# Substitutions in a nanobody against an actinomycete methyltransferase

The target was a class I SAM-dependent methyltransferase from Actinomycetes.

Target sequence: MLDVGCGTGVPVARSLAATGRRVTGVDISDVQIRRARELVPEAEFIRADATTLAFPPEAFDAVVCLYALIHIPVGEQPALLGRIASWLRPGGWLLVTTGHQAWTGTDEDWLGGGAAMWWSHADAATNRSWLLCAGLEVAHEEFVPEGDSGHVLFWARRPVS

Starting nanobody, numbered sequentially along the chain: QVQLVESGGGLVQAGGSLRLSCAASGSTISIYILGWYRQAPGKQREVVATSFSVDYPDYADSVKGRFTISRDNDKNTVDLQMNNLKPEDTADYYCRALRILSLESVLDYWGQGTQVTVSS

Predicted starting complex, target first:
């Protein structure tokens, strides 16, 4: 299983690893990866940028991508979904969070280092279309409320050929 | 919130069959990762079978071709058909339901278990 944007590996990567399956977590943050290796020693963790990740075709039975997609320029998001689809085995699953409404924004002083952070996402209908264009079937779509807003959770499946 | 209750365990002779059933209450299981796990005396808990969807189960190598996981979303159940049982299949068998909502939110439920004993 692959966890893209895994953070500290808790609770998600740890819950997945508790199945006895091999879990690989990826995050761009050194701090998060160091903590993840301490907190979830049974999983493998890689510091990497999700936009440059490369894995063999059909390497994973499942991919989880929670909040990592929306930190990539919206124009590149369909390409990332296409790569993720290629990494899944036939019948494999993608669990991905997306925006509910189209939004683009920045946080100019997120870490006090003067670097801007981009957040951009399409609406739910556009994200569903991108999953379908990647060759995935959408098995479940759910709005998850978070205060006055929320995110959409997609369960998508690579068809058995 | 979700309660899982296993049934169908018991004593069986080698080469025999059993069907375990896990009944879920408190929520629907259609969006959960479901699984059967086992723990033999003095050993760590291990995965037996996992169901990510009704159409794509996955199995431990030791049970492939002998065990079949199936889910029924209408009855809110997940079953494990165990055929050609061997003494090494003797264990407590546990049902699990896992739902991932966000980076910081998972729902992870376990049953109390049902014992399977396979006599030689």
């Amino acid at each position: 299983m692959l966890d893209v944007g895994c953070g500290t590996g808790v609770p998600v990567a740890r819950s997945l690893a508790a199945t006895g399956r091999r879990v690989t977590g990826v995050d761009i943050s050194d701090v998060q990866i160091r903590r993840a290796r301490e907190l979830v020693p049974e999983a493998e963790f890689i510091r990497a940028d999700a936009t440059t990740l490369a894995f063999p075709p059909e390497a994973f039975d499942a991919v989880v991508c929670l909040y990592a997609l929306i930190h990539i320029p919206v124009g590149e998001q369909p390409a990332l979904l296409g790569r993720i689809a290629s990494w899944l085995r036939p019948g494999g699953w993608l669990l991905v969070t997306t925006g509910h409404q189209a939004w683009t924004g920045t946080d100019e002083d997120w870490l006090g280092g003067g670097a801007a952070m981009w957040w951009s996402h399409a609406d739910a209908a556009t994200n569903r279309s991108w999953l379908l264009c990647a060759g995935l079937e959408v098995a479940h779509e759910e709005f998850v409320p978070e205060g006055d807003s929320g995110h959409v959770l997609f369960w998508a499946r690579r068809p058995v050929s | 919130q979700v309660q899982l209750v296993e049934s169908g365990g018991g004593l069986v002779q080698a080469g025999g069959s059993l069907r375990l059933s896990c009944a879920a209450s408190g929520s629907t299981i259609s969006i959960y990762i479901l699984g059967w796990y086992r723990q033999a005396p003095g050993k760590q808990r291990e995965v037996v079978a996992t169901s990510f969807s009704v159409d794509y189960p996955d199995y431990a190598d030791s049970v492939k071709g002998r065990f079949t996981i199936s889910r029924d979303n209408d009855k809110n159940t997940v079953d494990l058909q165990m055929n050609n049982l061997k003494p090494e299949d003797t264990a407590d068998y546990y049902c699990r339901a896992l739902r991932i909502l966000s980076l910081e939110s998972v729902l992870d439920y376990w049953g109390q278990g049902t014992q399977v004993t396979v006599s030689s």

All structures and binding outcomes were estimated by computation, and none was measured.

## The CDR3 and CDR2 contact patches

Round 1 introduced p.Ile100Tyr/p.Leu103Pro/p.Glu104Ser into the binder's CDR3, and the predicted effect was strongly negative. Ile100 had nestled against target Val12, Leu16 and Leu95, and Leu103 against target Leu66 and Tyr67, while Glu104 was peripheral. The variant could not be placed reliably, perhaps because this hydrophobic fit was disrupted.

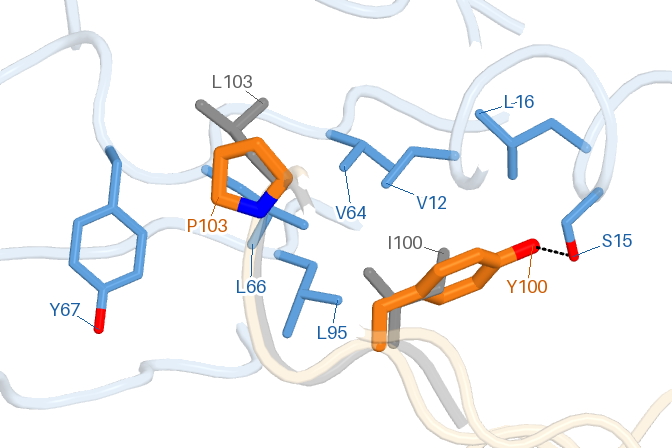
Binder p.Ile100Tyr/p.Leu103Pro, with old side chains gray, new ones orange, and target residues including Val12, Leu16 and Tyr67 blue. Here and below, any dashes link polar atoms that lie close in one sampled model; some don't hold up in repeat predictions, and the text doesn't count them.

In round 2, p.Asp55Glu/p.Val106Arg was disfavored by the calculation. In CDR2, Glu55 preserved the salt bridge to target Arg157. In CDR3, Arg106 traded packing on target Pro11 and Val12 for a hydrogen bond to Ser15 of the same helix. Binder Asp58 also lost its salt bridge to target Arg21.

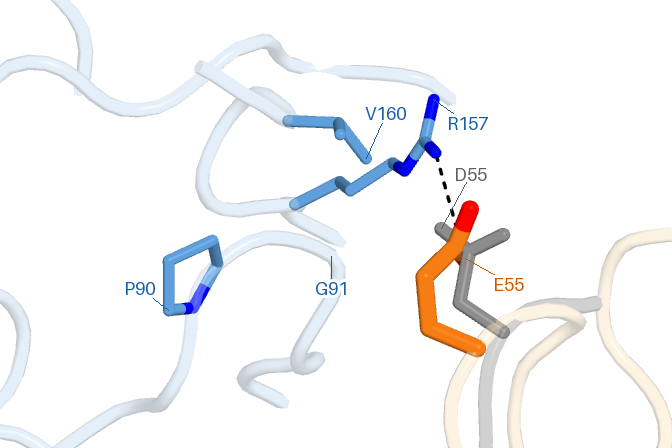
Binder p.Asp55Glu near target Gly91, Arg157 and Val160, with the old binder overlaid on the new pose.

Round 3 placed p.Thr50Leu/p.Tyr56Pro in CDR2, with a negative predicted effect. Leu50 rested against target Thr19 and Arg21 but could not replace threonine's hydrogen bond to that arginine. Pro56 only grazed target Gly91, where tyrosine had packed.

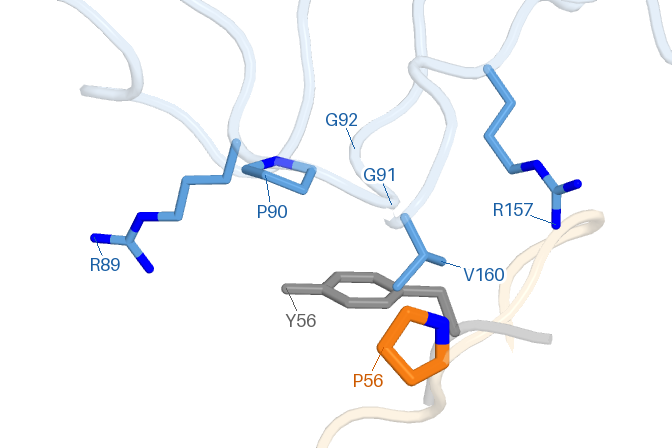
Binder p.Tyr56Pro beside target Arg89, Pro90 and Gly91.

Round 4, p.Ile100Gln/p.Val106Trp, was strongly disfavored. Both original side chains had met target Val12, and no dependable binding geometry emerged without them. A polar amide and a bulky indole may have suited this nonpolar patch poorly.

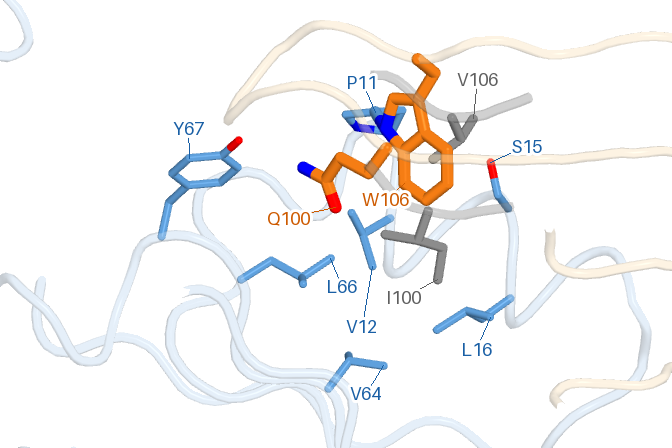
Binder p.Ile100Gln/p.Val106Trp with target Pro11, Val12 and Leu16.

For p.Phe52Ser/p.Val106Gln in round 5, the predicted effect was negative. In CDR2, the small Ser52 reached target Trp93 but no longer Met1. Gln106, like arginine before it, exchanged nonpolar packing for a hydrogen bond to target Ser15.

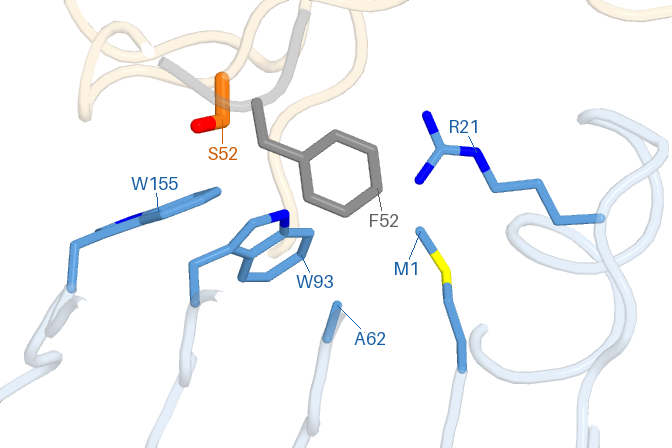
Binder p.Phe52Ser near target Met1 and Trp93.

Round 6 tested p.Arg99Gly/p.Leu101Phe in CDR3, which the calculation disfavored. Phe101 kept the backbone hydrogen bond to target His151 and added packing on target Leu153. That apparently did not offset the loss of the salt bridge from binder Arg99 to target Glu142.

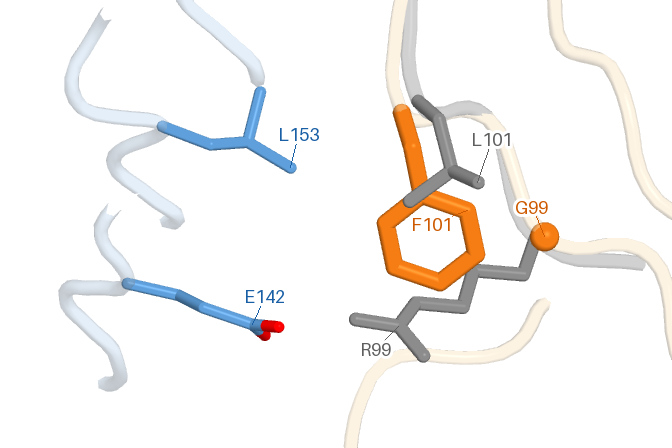
Binder p.Arg99Gly/p.Leu101Phe with target Glu142 and Leu153.

## Around the target's arginines and tryptophans

Round 7 combined p.Tyr56Glu/p.Leu103Ile/p.Ser105Lys; the predicted effect was positive, and this variant replaced the starting design as the running best. Glu56 retained contact with target Gly91 and added a salt bridge to target Arg89 and a backbone hydrogen bond to target Arg21. Ile103 kept target Tyr67 but lost Leu66, and position 105 still only brushed target Pro11. Charge pairing was a plausible cause, although it was not isolated.

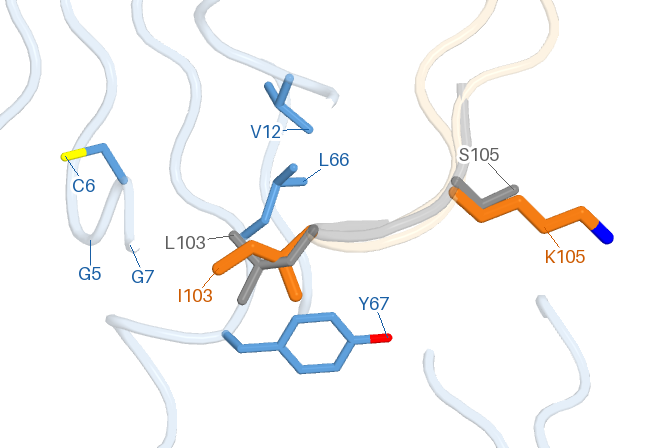
Binder p.Leu103Ile/p.Ser105Lys with target Val12, Leu66 and Tyr67.

In round 8, p.Ile33Phe/p.Ile100Asn was heavily disfavored. Ile33 of CDR1 had lain against target Trp93, and Ile100 in the hydrophobic patch around target Leu16. The model gave no trustworthy complex, so a poor fit of polar asparagine remained an inference.

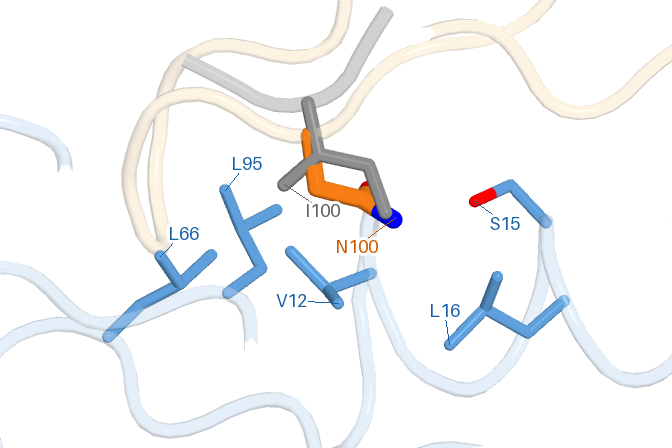
Binder p.Ile100Asn among target Val12, Leu16 and Leu95.

Round 9 brought p.Ser53Pro/p.Val54Pro to CDR2. The pair was favored and carried forward. Previously marginal at the interface, these positions now packed against target Trp155 and Arg157, respectively, and binder Glu56 gained a salt bridge to target Arg21. Proline restricts the backbone and may have held the loop in a useful shape.

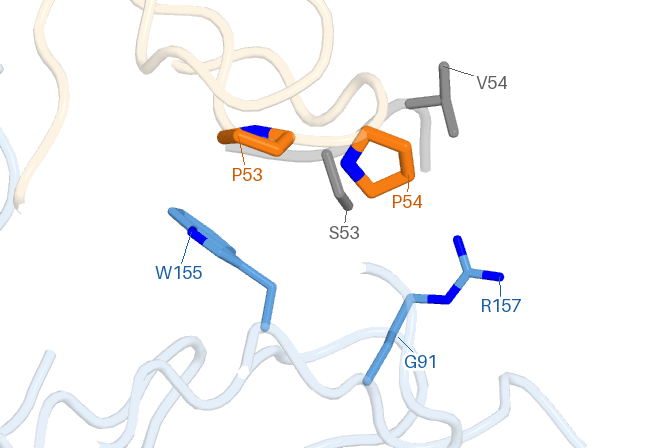
Binder p.Ser53Pro/p.Val54Pro beside target Trp155 and Arg157.

With p.Ile33Val/p.Phe52Ser, round 10 had a strongly negative predicted effect. Val33 gained packing on target Trp155, but Ser52 met only target Trp93, whereas phenylalanine had covered target Met1, Thr19 and Arg21. Together with round 5, this suggested that the aromatic ring mattered.

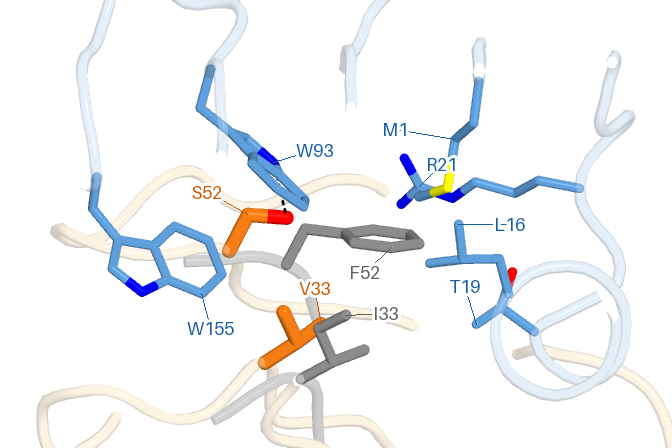
Binder p.Ile33Val/p.Phe52Ser with target Met1, Thr19, Trp93 and Trp155.

Round 11 restored two starting residues through p.Glu56Tyr/p.Ile103Leu and was disfavored. Leu103 regained target Leu66, while Tyr56 leaned on target Arg157 and gave up the salt bridges to target Arg21 and Arg89. The charge appeared to be worth more than the recovered packing.

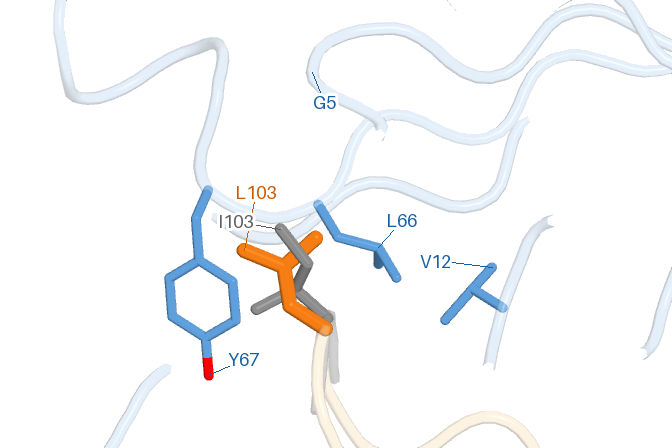
Binder p.Ile103Leu near target Leu66 and Tyr67.

In round 12, p.Pro54Ile/p.Leu98Gly had a large positive predicted effect and gave the new running best. Where proline had met target Arg157, Ile54 lay against target Trp93, Ala139 and Trp155, a surface suited to a branched hydrocarbon. Binder Asp55 took over from Glu56 in pairing with target Arg21 and Arg89. Gly98 lost leucine's contact with target Ser15 but may have let CDR3 relax, so neither substitution could be credited alone.

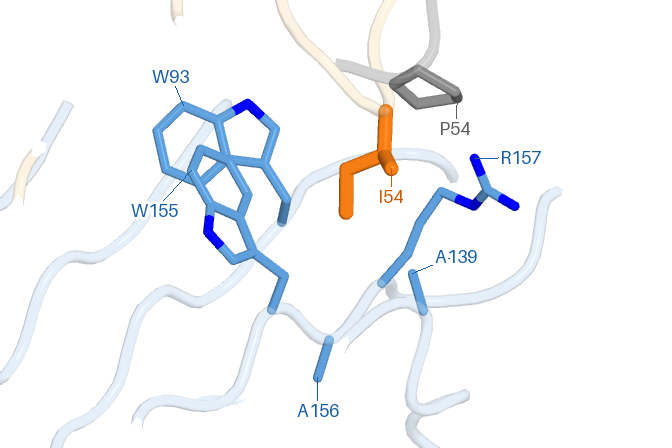
Binder p.Pro54Ile with target Trp93, Ala139, Trp155 and Arg157.

## Charged contacts and the neighboring hydrophobic surface

Round 13, p.Asp58Ala/p.Arg99Tyr, was strongly disfavored by the calculation. Ala58 in CDR2 lost the salt bridge to target Arg21, and Tyr99 offered target Glu142 a hydrogen bond in place of an ion pair. Reduced charge complementarity was the likely cost.

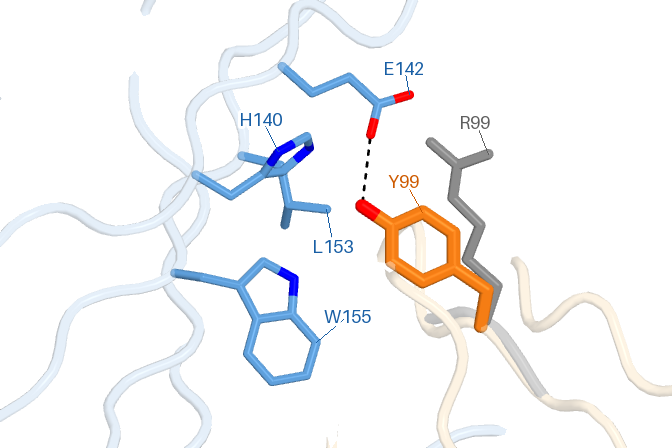
Binder p.Arg99Tyr near target His140 and Glu142.

Round 14 joined p.Pro53Phe/p.Arg99Tyr/p.Ile100Gly, and the predicted effect was sharply negative. The original residues had engaged target Trp155, Glu142 and the Leu16 patch, respectively. Glycine offered no side chain to fill that patch, but the variant's placement was too uncertain to interpret.

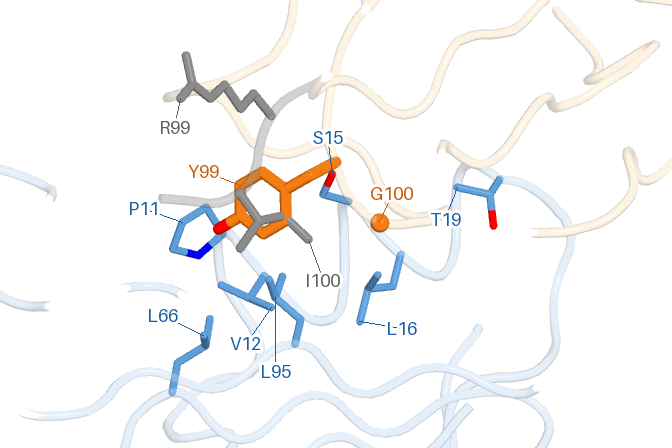
Binder p.Arg99Tyr/p.Ile100Gly near target Val12, Leu16 and Leu95, with the variant overlaid on the earlier design's pose.

The substitutions of round 15, p.Asp55Trp/p.Asp58Phe, were heavily disfavored. Trp55 packed against target Trp93, and Phe58 against target Gly20 and Arg21, but the aspartates' salt bridges were gone. Binder Glu56 paired again with target Arg89, apparently without making up the difference.

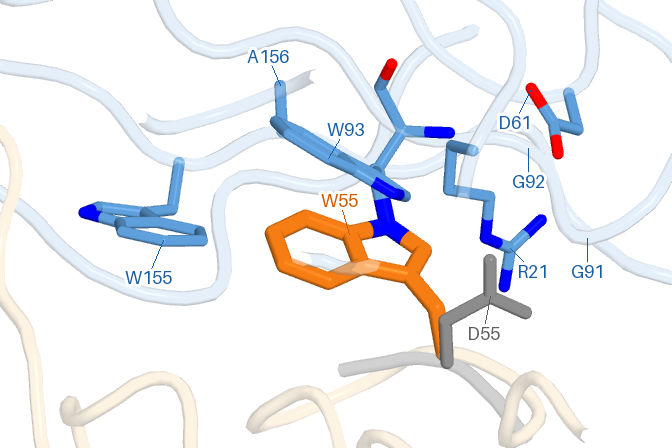
Binder p.Asp55Trp beside target Arg21 and Trp93.

In round 16, p.Ile33Met/p.Asp58Glu produced a negative predicted effect. Met33 only skimmed target Trp155, where isoleucine had packed. Glu58 kept the bridge to target Arg21, but its longer side chain brought negative charge near target Asp61, possibly causing repulsion.

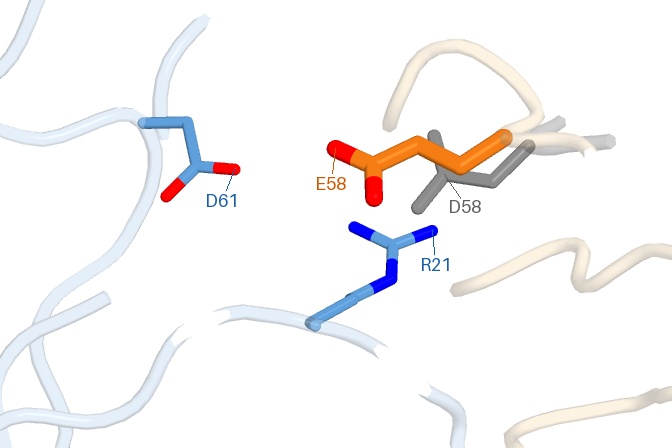
Binder p.Asp58Glu with target Arg21 and Asp61.

Round 17 tried p.Ile31Leu/p.Val106Ile; the predicted effect was roughly neutral, and the running best was unchanged. Leu31 in CDR1 preserved packing on target His140. Ile106 kept target Pro11 while losing Val12 and Ser15, which suggested some tolerance for similar aliphatic residues.

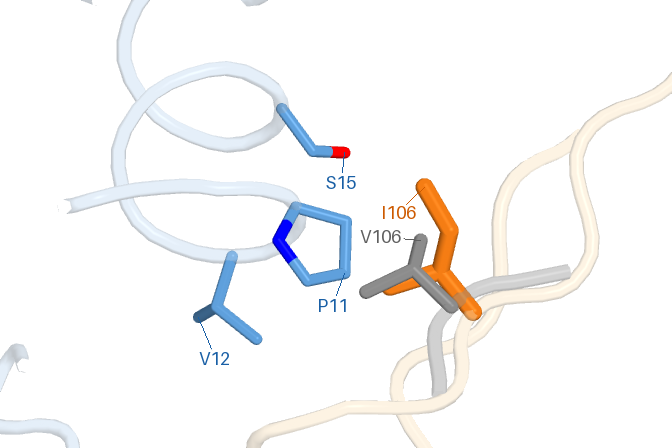
Binder p.Val106Ile near target Pro11, Val12 and Ser15.

In round 18, p.Pro53Ile/p.Leu101Tyr was strongly disfavored. Ile53 still met target Trp155, and Tyr101 retained packing on target Val144 and the backbone hydrogen bond to target His151. The contacts did not explain the result.

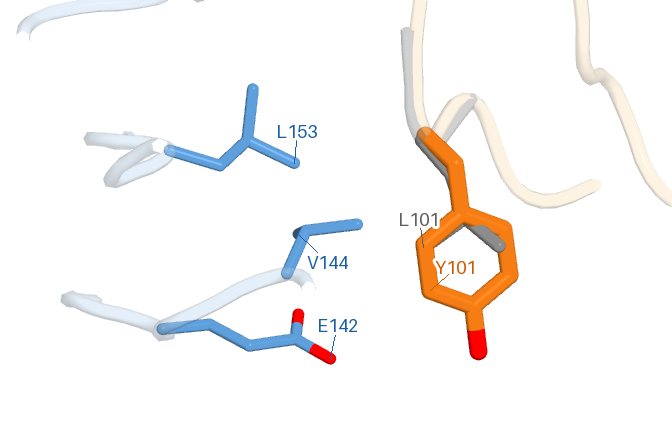
Binder p.Leu101Tyr with target Glu142, Val144 and Leu153.

## The interface as a whole

The best design overall came from round 12 and was strongly favored over the start by the calculation. It carried p.Ser53Pro/p.Val54Ile/p.Tyr56Glu/p.Leu98Gly/p.Leu103Ile/p.Ser105Lys.

Final sequence: QVQLVESGGGLVQAGGSLRLSCAASGSTISIYILGWYRQAPGKQREVVATSFPIDEPDYADSVKGRFTISRDNDKNTVDLQMNNLKPEDTADYYCRAGRILSIEKVLDYWGQGTQVTVSS

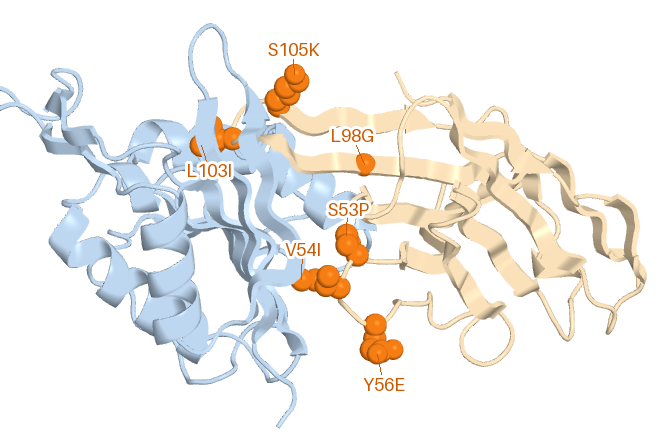
The final complex, with the target pale blue, the binder pale orange, and side chains differing from the start as orange spheres.

Because substitutions always came in groups, preferences at single positions remained inferences. In the binder's CDR2, the predictions favored aromatic Phe52, rigid Pro53 and aliphatic Ile54 over the surface around target Trp93 and Trp155. They also favored acidic side chains facing target Arg21 and Arg89, ultimately binder Asp55 and Asp58.

In CDR3, the predictions favored Ile100 against target Val12, Leu16 and Leu95, with positively charged Arg99 opposite target Glu142. Aliphatic residues suited binder positions 103 and 106, beside target Tyr67 and Pro11, while the backbone of binder Leu101 bonded to target His151.

The calculations argued most consistently against replacing binder Ile100, since every variant with tyrosine, glutamine, asparagine or glycine there lacked a reliable complex. They also argued against serine at binder position 52, polar or very bulky residues at 106, aromatic residues at 53 or 101, and loss of charge at 55, 58 or 99.